# Nanobody mutations at the interface with a Nostocales Ig-like protein

The target was an Ig-like domain-containing protein from Nostocales, possibly represented here by a single domain.

Target sequence: MYKKILLFFAITSMSAILTPTSSLAQTTGFQTPTGNIQCELVGEEQEKLRCEIGSSLRPRPPQPYRGFCEFDWGDGLLLSEFGKPNILCISDTIRDRNKYVLPYGSSWSNGGFTCVSRRTGLTCTNTTGNGFFLSREKWRVF

Starting nanobody, numbered sequentially along the chain: DVQLQESGGGLVQAGGSLRLSCAASGSISSFQIVGWWRQAPGKEREFVARINSKGSILLADSVKGRFTISIDSAENTLALQMNRLKPEDTAVYYCFAYNSKPYWGQGTQVTVSS

Predicted structure:
């Protein structure tokens, strides 16, 4: 006789940690839902995360490199694999409306960088925990 | 959670060699970055070497030409071959991996006597 049928399978153990599934995107760059902030991995041997903000950095930072930036600045940040970000000093753009759109509440991770998109702004960090926050109203580096 | 475990540390005379290994609980090749950092007493932890997901190797200037970083596919380990060791290389060496966040090993002591 054999009666252990029923065990239920209450399985419930889904334990599924709901890690953000949207972090599965393997793109080399992305944009926020409004397109105001756009980021791209750049560089060759050492990757950098270059992020541009269409509404500019507010407040505008002083000219970077102690006044030696001969190009435009005040419209983005450059984050290396280690250390604090720099003010972007450039004469071109990475903006492309066809980049992957990183939804609010989701994260993107590639090249040693992780970015989290929120309605309040974008936060990106590198391997040492340095990074930045960008929004239309303010920006911070850390 | 990812577990990293270093081995191969020890005492060695200046000019000698050591090979460190790091085993991971998952596939070492699945990380965006794997590498080595070190910390000498009273100093901040400093970068030594890493391999990224494209296979690109970066070495700190202080170890170029002396250290080699590699992945041993057969054993699923990250290795650091350290040659021509100097007393300045004395530190705790940490295996490091990154995939969305950093993961650190417990460290292995390397001591280079003069």
């Amino acid at each position: 006789m054999y009666k252990k049928i029923l065990l239920f399978f209450a399985i419930t153990s889904m334990s599924a940690i709901l890690t953000p599934t949207s972090s599965l995107a393997q793109t080399t760059g992305f944009q926020t839902p409004t397109g105001n902030i756009q980021c791209e991995l750049v560089g060759e041997e050492q990757e950098k995360l270059r992020c541009e903000i269409g509404s500019s950095l507010r407040p505008r930072p002083p000219q970077p490199y102690r006044g030696f930036c001969e190009f435009d600045w005040g419209d983005g940040l450059l984050l290396s694999e280690f250390g604090k970000p720099n003010i972007l000093c450039i004469s071109d753009t990475i903006r492309d409306r066809n980049k992957y759109v990183l939804p609010y509440g989701s994260s993107w991770s590639n090249g040693g960088f992780t970015c989290v998109s929120r309605r309040t702004g974008l936060t990106c960090t590198n391997t040492t925990g340095n990074g930045f926050f960008l929004s239309r109203e303010k920006w911070r580096v850390f | 959670d990812v577990q990293l475990q270093e081995s191969g540390g020890g005492l060695v005379q200046a000019g000698g060699s050591l090979r460190l290994s790091c085993a991971a609980s998952g596939s070492i090749s699945s990380f965006q970055i794997v590498g080595w950092w070190r910390q000498a007493p009273g100093k901040e932890r400093e970068f030594v070497a890493r391999i990224n997901s494209k296979g690109s190797i970066l070495l700190a200037d202080s170890v170029k030409g002396r250290f080699t970083i590699s992945i041993d596919s057969a054993e699923n380990t990250l290795a650091l071959q350290m040659n021509r060791l100097k007393p300045e290389d004395t530190a705790v060496y940490y295996c490091f991996a990154y995939n969305s966040k950093p993961y650190w090993g417990q460290g292995t002591q390397v001591t280079v006597s003069s």

All structures and binding effects described here came from a prediction model, and none was measured in a laboratory.

## Loop contacts around Glu81, Gly112 and Thr127 of the target

The first trial gave the nanobody tyrosine in place of Arg50, glycine in place of Ser56 and tyrosine in place of Phe96. The result was a large predicted loss, with no reliable binding pose. In the starting design, Arg50 in CDR2 formed a salt bridge with the target's Glu81 and, like Ser56, hydrogen-bonded to the backbone of Glu45. Phe96 in CDR3 lay against the target's Thr127. Removing a positive charge from this acidic patch was plausibly costly, although the three mutations could not be separated.

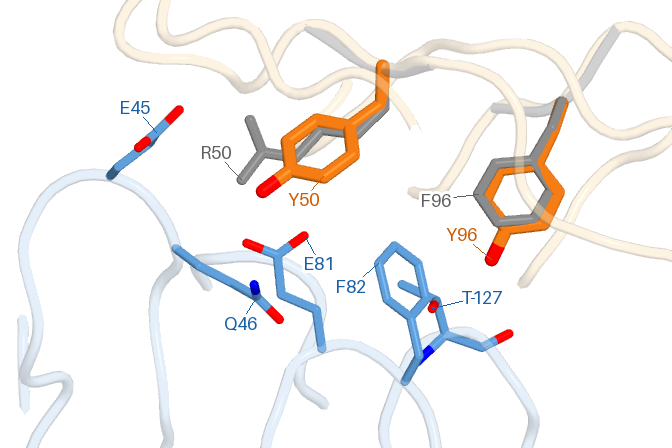
Tyrosines in place of Arg50 and Phe96, overlaid on the earlier pose near target Glu45, Glu81, Phe82 and Thr127, with old side chains gray, new ones orange and target residues blue. Throughout, dashed lines are the polar contacts of just the one model drawn; the discussion ignores those that don't recur across predictions.

With threonine in place of Gln32, phenylalanine in place of Lys54 and isoleucine in place of Pro102, the nanobody scored far below the running best, still the starting design. Gln32 in CDR1 had hydrogen-bonded to the target's Ser109 and the backbone of Gly112, whereas the shorter threonine bonded to the backbone of Gly111. Phe54 exchanged a salt bridge with the target's Glu47 for packing against Thr28, Gln46 and Asn110. Ile102 settled against the target's Thr127, but the nanobody's Phe96 lost that contact and its framework Trp37 parted from the target's Thr128. The new packing apparently did not compensate in this combination.

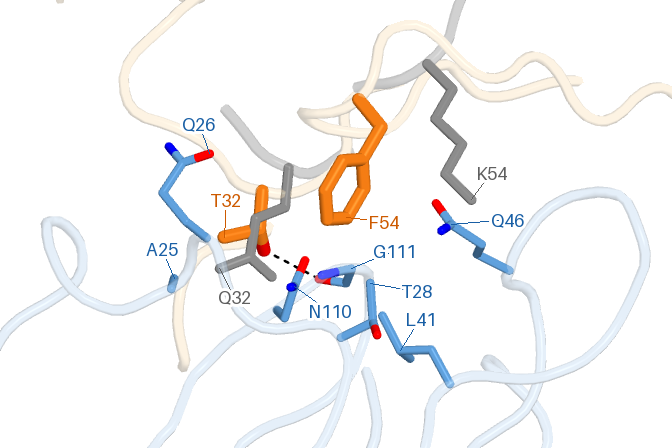
Threonine in place of Gln32 and phenylalanine in place of Lys54, with target Thr28, Gln46, Asn110 and Gly111.

Alanine in place of Asn52, tyrosine in place of Ser100 and serine in place of Pro102 made predicted binding much weaker. Tyr100 kept the backbone hydrogen bonds to the target's Ser109 and Thr114 and added packing that extended to Ser107 and Trp108. Ser102 bonded to the backbone of the target's Thr127, while position 52 remained peripheral. These contacts did not explain the loss.

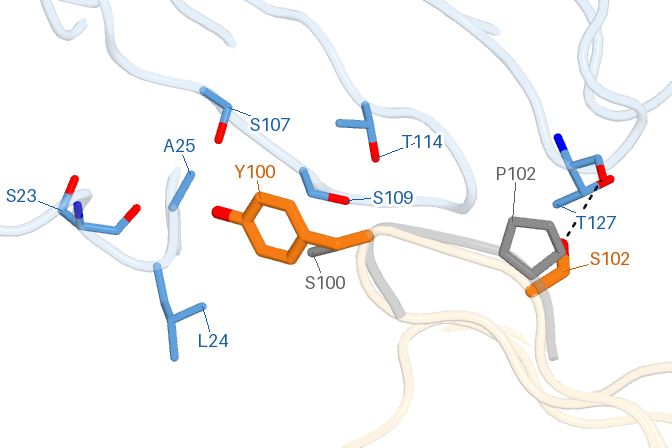
Tyrosine in place of Ser100 and serine in place of Pro102, with target Ser107, Ser109, Thr114 and Thr127.

Another trial combined aspartate in place of Gln32, tyrosine in place of Leu58 and methionine in place of Phe96. It scored far below the running best and could not be placed on the target with confidence. Aspartate lacks glutamine's hydrogen-bond donor, which the backbone of the target's Gly112 may have needed. The other mutations altered the shapes resting on the target's Gln46 and Thr127, and could also have contributed.

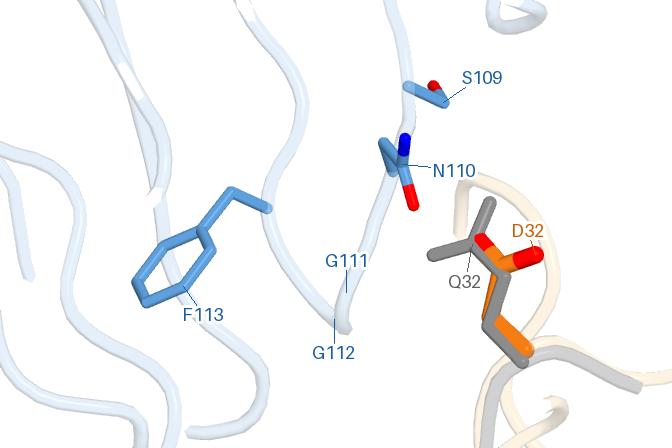
Aspartate in place of Gln32, beside target Ser109 through Phe113.

Serine in place of Gln32, threonine in place of Ile33 and glycine in place of Ser100 brought a large predicted loss. Ser32 bonded to the backbone of the target's Gly111 instead of Ser109 and Gly112. Thr33 only grazed Gly112, against which isoleucine had packed, and Gly100 lost the backbone bonds to the target's Ser109 and Thr114. Shrinking all three side chains together probably loosened the fit.

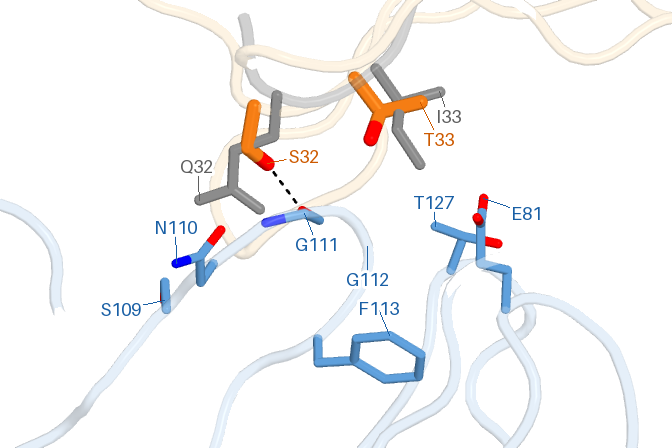
Serine in place of Gln32 and threonine in place of Ile33, with target Ser109, Gly111 and Gly112.

When threonine in place of Ile33 was combined with leucine in place of Phe96 and methionine in place of Tyr98, predicted binding was much weaker and the pose became uncertain. Tyr98 in CDR3 had lain across the target's Gly112, Phe113 and Thr127 while hydrogen-bonding to Thr114. Methionine offers neither a flat ring nor a hydroxyl, making it a likely but unproven contributor.

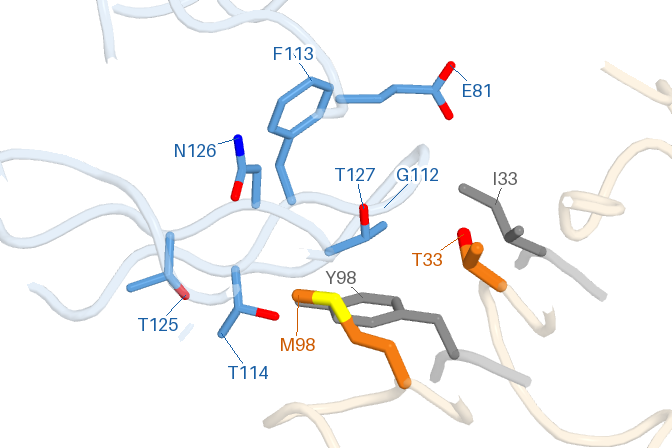
Methionine in place of Tyr98 and threonine in place of Ile33, with target Gly112, Phe113, Thr114 and Thr127.

Tyrosine in place of Ile33, tried alone, scored far below the running best and yielded no dependable pose. Isoleucine had rested on the target's Gly112. Because glycine has no side chain, its partner sits close to the backbone, and there may have been too little room for an aromatic ring.

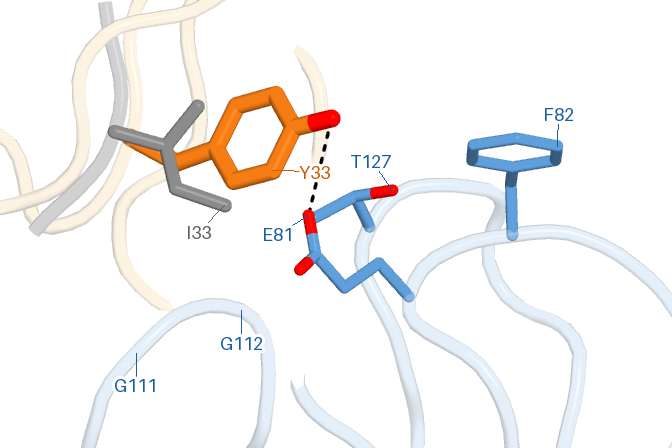
Tyrosine in place of Ile33, near target Glu81, Phe82, Gly111 and Gly112.

Isoleucine in place of Pro102, also on its own, caused a large predicted loss. Both residues merely brushed the target's Thr127, but the nanobody's Phe96 no longer packed there. Replacing the rigid proline may have shifted CDR3, though so small a change in contacts hardly accounted for the size of the effect.

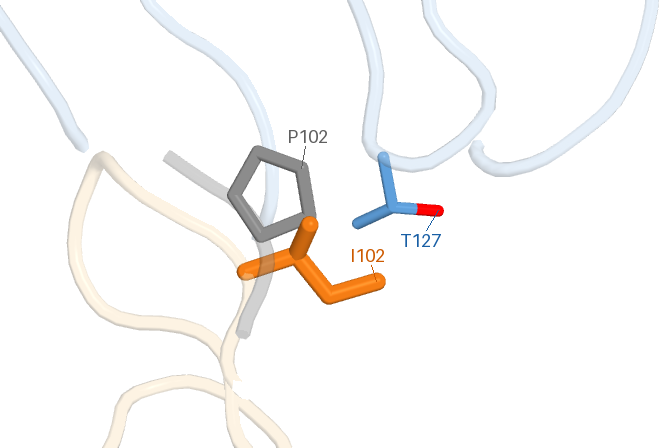
Isoleucine in place of Pro102, beside target Thr127.

## The target's Asn110–Gly112 segment and its surroundings

Threonine in place of Gln32, leucine in place of Ile33 and isoleucine in place of Pro102 together produced a predicted gain. Thr32 hydrogen-bonded to the backbone of the target's Gly111, and Leu33 covered Gly111 as well as Gly112. The nanobody's Asn52 gained a bond to the target's Glu47, although Phe96 left Thr127 and Ser100 lost its backbone bond to Thr114. Thr32 and Ile102 had both appeared in designs that scored lower, which suggested that a better fit of leucine over the glycines mattered. All three mutations were carried forward as the running best.

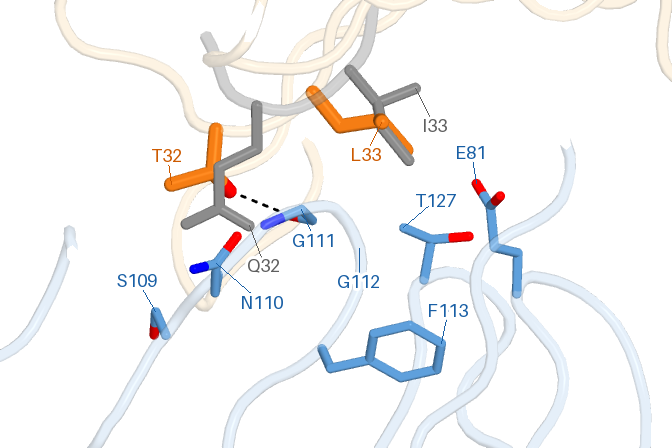
Threonine in place of Gln32 and leucine in place of Ile33, with target Asn110, Gly111 and Gly112.

With asparagine in place of Ser53 in CDR2, the design scored above the running best. Serine had scarcely reached the target's Asn110, whereas asparagine hydrogen-bonded to Gln26, Asn110 and the backbone of Gly111. The neighboring nanobody residue, Lys54, also gained a bond to Asn110. The longer amide, which can both donate and accept hydrogen bonds, appeared well matched to this polar site, and Asn53 joined the running best.

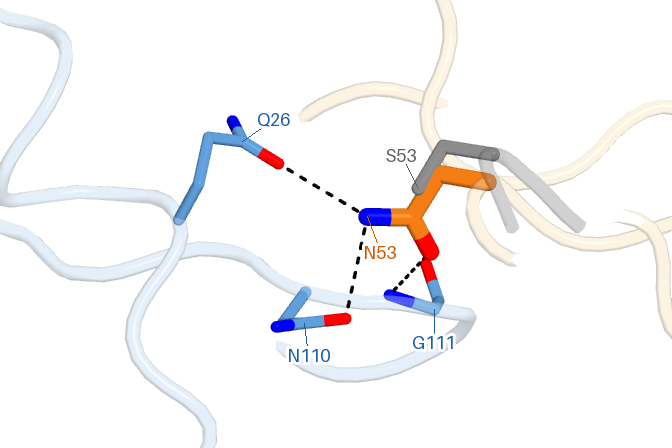
Asparagine in place of Ser53, with target Gln26, Asn110 and Gly111.

Lysine in place of Leu33, valine in place of Ser56 and aspartate in place of Ser100 led to a large predicted loss, without a credible pose. Leu33 had been packed against the target's Phe82, Gly111 and Gly112, where a charged group might be hard to bury. Ser56 had been only marginally involved, near the target's Glu44 and Glu45, and Ser100 had rested on Thr114. No single mutation could be held responsible.

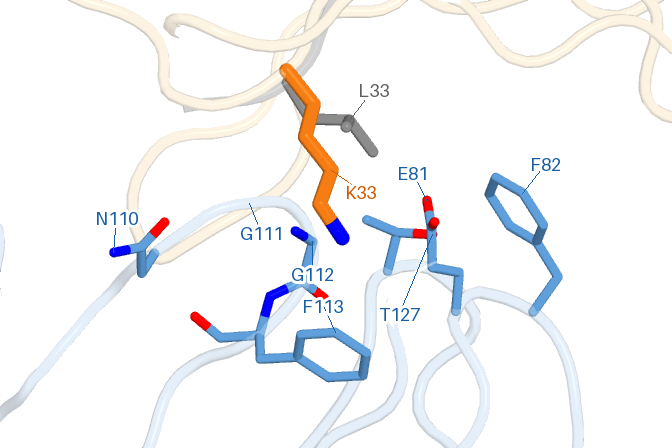
Lysine in place of Leu33, overlaid on the earlier pose near target Phe82, Gly111 and Gly112.

## CDR2 and CDR3 on either side of the glycine segment

Predicted binding was much weaker with phenylalanine in place of Ile57, histidine in place of Leu58 and leucine in place of Ile102, and no pose was trustworthy. Of the original residues, only Leu58 had made a firm contact, with the target's Gln46. A polar ring may have fitted that spot poorly, but indirect effects of the other mutations remained possible.

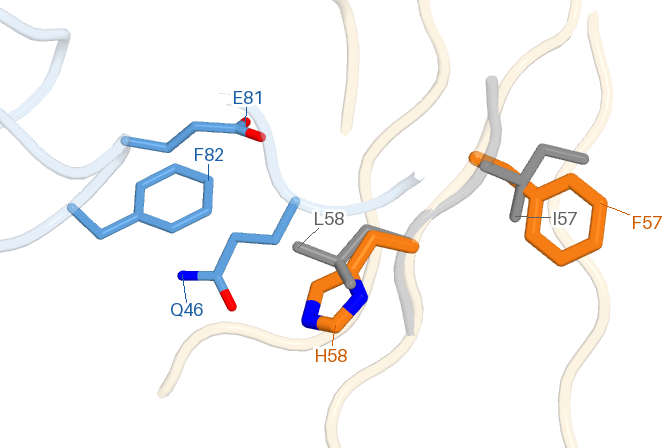
Histidine in place of Leu58 and phenylalanine in place of Ile57, overlaid on the earlier pose near target Gln46, Glu81 and Phe82.

A design with aspartate in place of Asn52, glycine in place of Tyr98 and leucine in place of Ile102 scored far below the running best, with its position on the target unresolved. Asn52 had bonded to the target's Glu47, which would tend to repel aspartate. Glycine removed the entire side chain that had covered the target's Gly111 through Phe113 and Thr127 and bonded to Thr114. Either change could have been damaging.

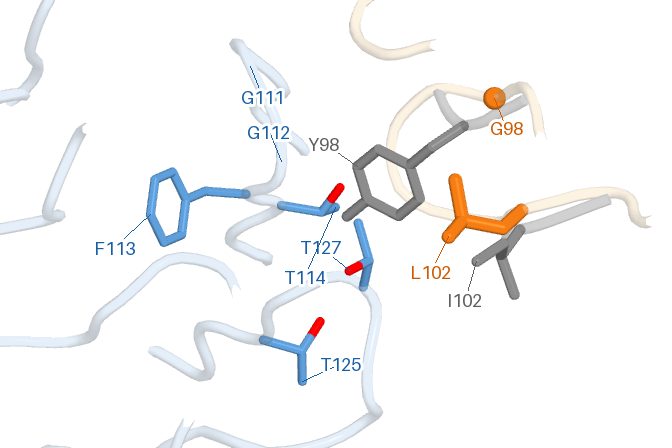
Glycine in place of Tyr98 and leucine in place of Ile102, overlaid on the earlier pose near target Gly111 through Thr114 and Thr127.

Arginine in place of Asn52, isoleucine in place of Asn53 and asparagine in place of Tyr98 gave a large predicted loss and no convincing pose. Isoleucine's side chain could not reproduce the polar bonds of Asn53 around the target's Asn110, and asparagine was probably too small to cover the surface beneath Tyr98. Any attraction between Arg52 and the target's Glu47 could not be judged separately.

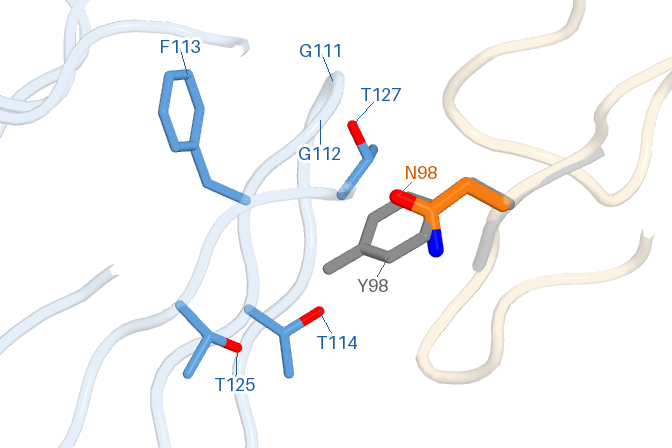
Asparagine in place of Tyr98, overlaid on the earlier pose near target Gly112, Phe113, Thr114 and Thr127.

Histidine in place of Arg50 was the sole mutation in the next trial. Predicted binding became much weaker, and the complex could not be modelled reliably. Arginine had linked the target's Glu81 side chain and Glu45 backbone. Histidine is shorter and mostly uncharged at neutral pH, so the result suggested a need for arginine's reach and charge, consistent with the earlier design containing Tyr50.

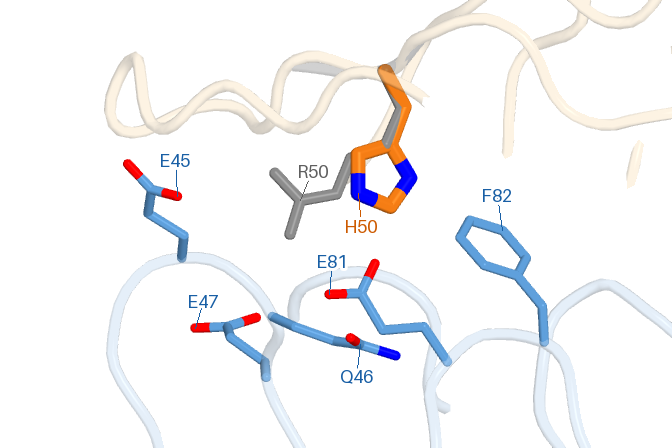
Histidine in place of Arg50, overlaid on the earlier pose near target Glu45, Glu47 and Glu81.

The design with valine in place of Leu58 scored below the running best. Leucine had packed against the target's Gln46, but valine made only glancing contact with it and Glu45. The nanobody's Trp37 also lost the target's Thr128, while Ile102 gained packing on Thr127. Valine was probably too short to fill the space.

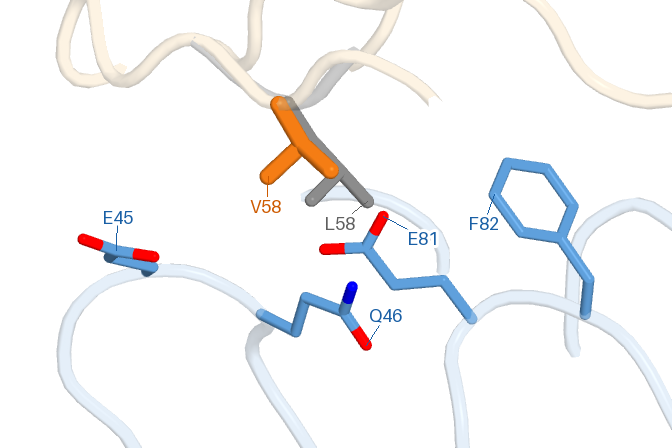
Valine in place of Leu58, with target Glu45 and Gln46.

## The target's Gln26–Thr28 loop and the adjoining surface

Phenylalanine in place of Lys54, with glycines in place of Asn99 and Ser100, yielded a predicted gain. Lysine's bonds to the target's Glu47 and Asn110 gave way to a ring nestled among Gln26, Thr27, Thr28, Leu41, Gln46 and Asn110. The CDR3 glycines made little or no contact. Elsewhere, the nanobody's Thr32 reached the target's Ser109, Leu33 reached Glu81 and Asn52 bonded to Gln46, while Leu58 left Gln46 and Trp37 left Thr128. The ring's broad packing was a plausible source of the gain, but Phe54 had also featured in a large predicted loss, so any benefit probably depended on the accompanying residues. All three mutations entered the running best.

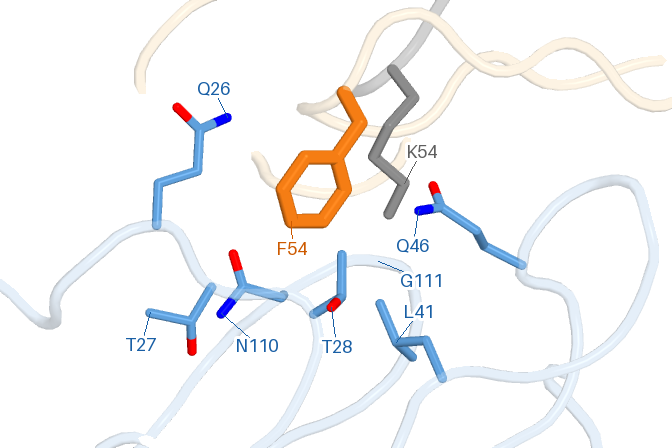
Phenylalanine in place of Lys54, with target Gln26, Thr27, Thr28, Leu41, Gln46 and Asn110.

Isoleucine in place of Leu33 restored the starting residue and scored far below the running best. It touched the same target residues, Glu81, Gly111 and Gly112. However, the nanobody's Thr32 lost its packing on Ser109 and Asn110, and Asn52 switched from the target's Gln46 to the Glu45 backbone, while Ser56 bonded to Gln46. Isoleucine branches closer to the backbone than leucine and may have nudged its neighbors out of position. This trial isolated a strong predicted preference for leucine in this background.

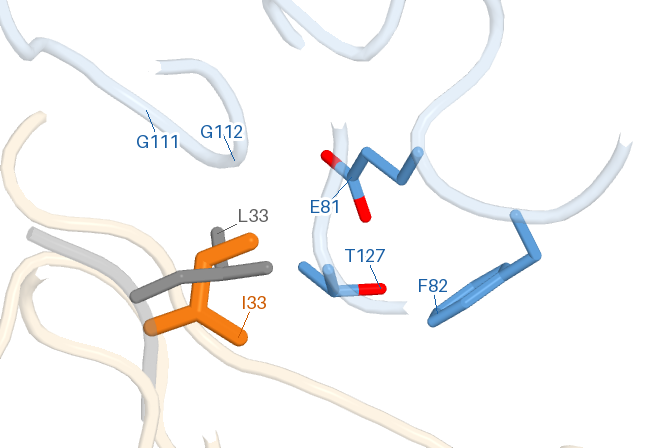
Isoleucine in place of Leu33, with target Glu81, Gly111 and Gly112.

## The interface as a whole

The best design overall differed from the start at Thr32, Leu33, Asn53, Phe54, Gly99, Gly100 and Ile102. It scored far above the starting nanobody, and its interface was predicted with confidence.

Best design: DVQLQESGGGLVQAGGSLRLSCAASGSISSFTLVGWWRQAPGKEREFVARINNFGSILLADSVKGRFTISIDSAENTLALQMNRLKPEDTAVYYCFAYGGKIYWGQGTQVTVSS

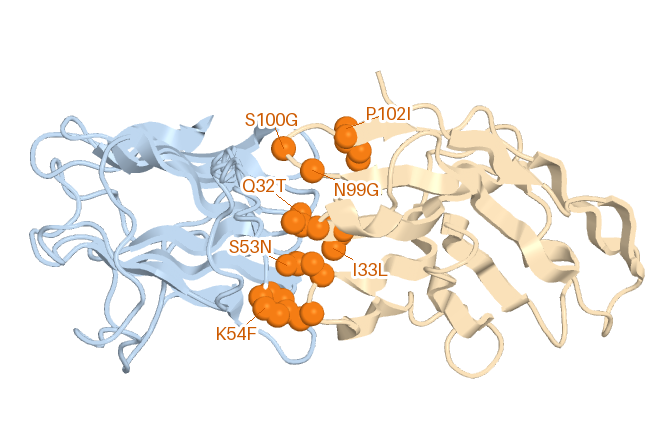
The whole final complex, with the target pale blue, the nanobody pale orange and the side chains that differ from the start as orange spheres.

Single mutations showed that the predictions favored three nanobody residues most clearly: leucine at 33 over the target's Gly111 and Gly112, arginine at 50 between Glu81 and the Glu45 backbone, and asparagine at 53 beside Gln26, Asn110 and Gly111. They also preferred leucine to valine at 58, near the target's Glu45 and Gln46.

Evidence from combined mutations was less direct. It favored keeping tyrosine at 98, with its ring over the target's Gly112, Phe113 and Thr127 and its hydrogen bonding to Thr114. With Leu33, Asn53 and the CDR3 glycines present, it supported threonine at 32 against the target's Gly111 and phenylalanine at 54 between the Gln26–Thr28 loop and Leu41. The nanobody's Trp37, Phe47 and Phe96 completed the modelled interface with aromatic packing on the target's Phe82.

The predictions argued against a bulky ring or an early-branching side chain at 33, loss of the long positive side chain at 50, shortening at 58 and, less certainly, removal of the ring at 98. Ile102, although retained, was a predicted loss when introduced alone. Overall, they favored closely fitted packing with well-placed polar groups over simply adding contacts.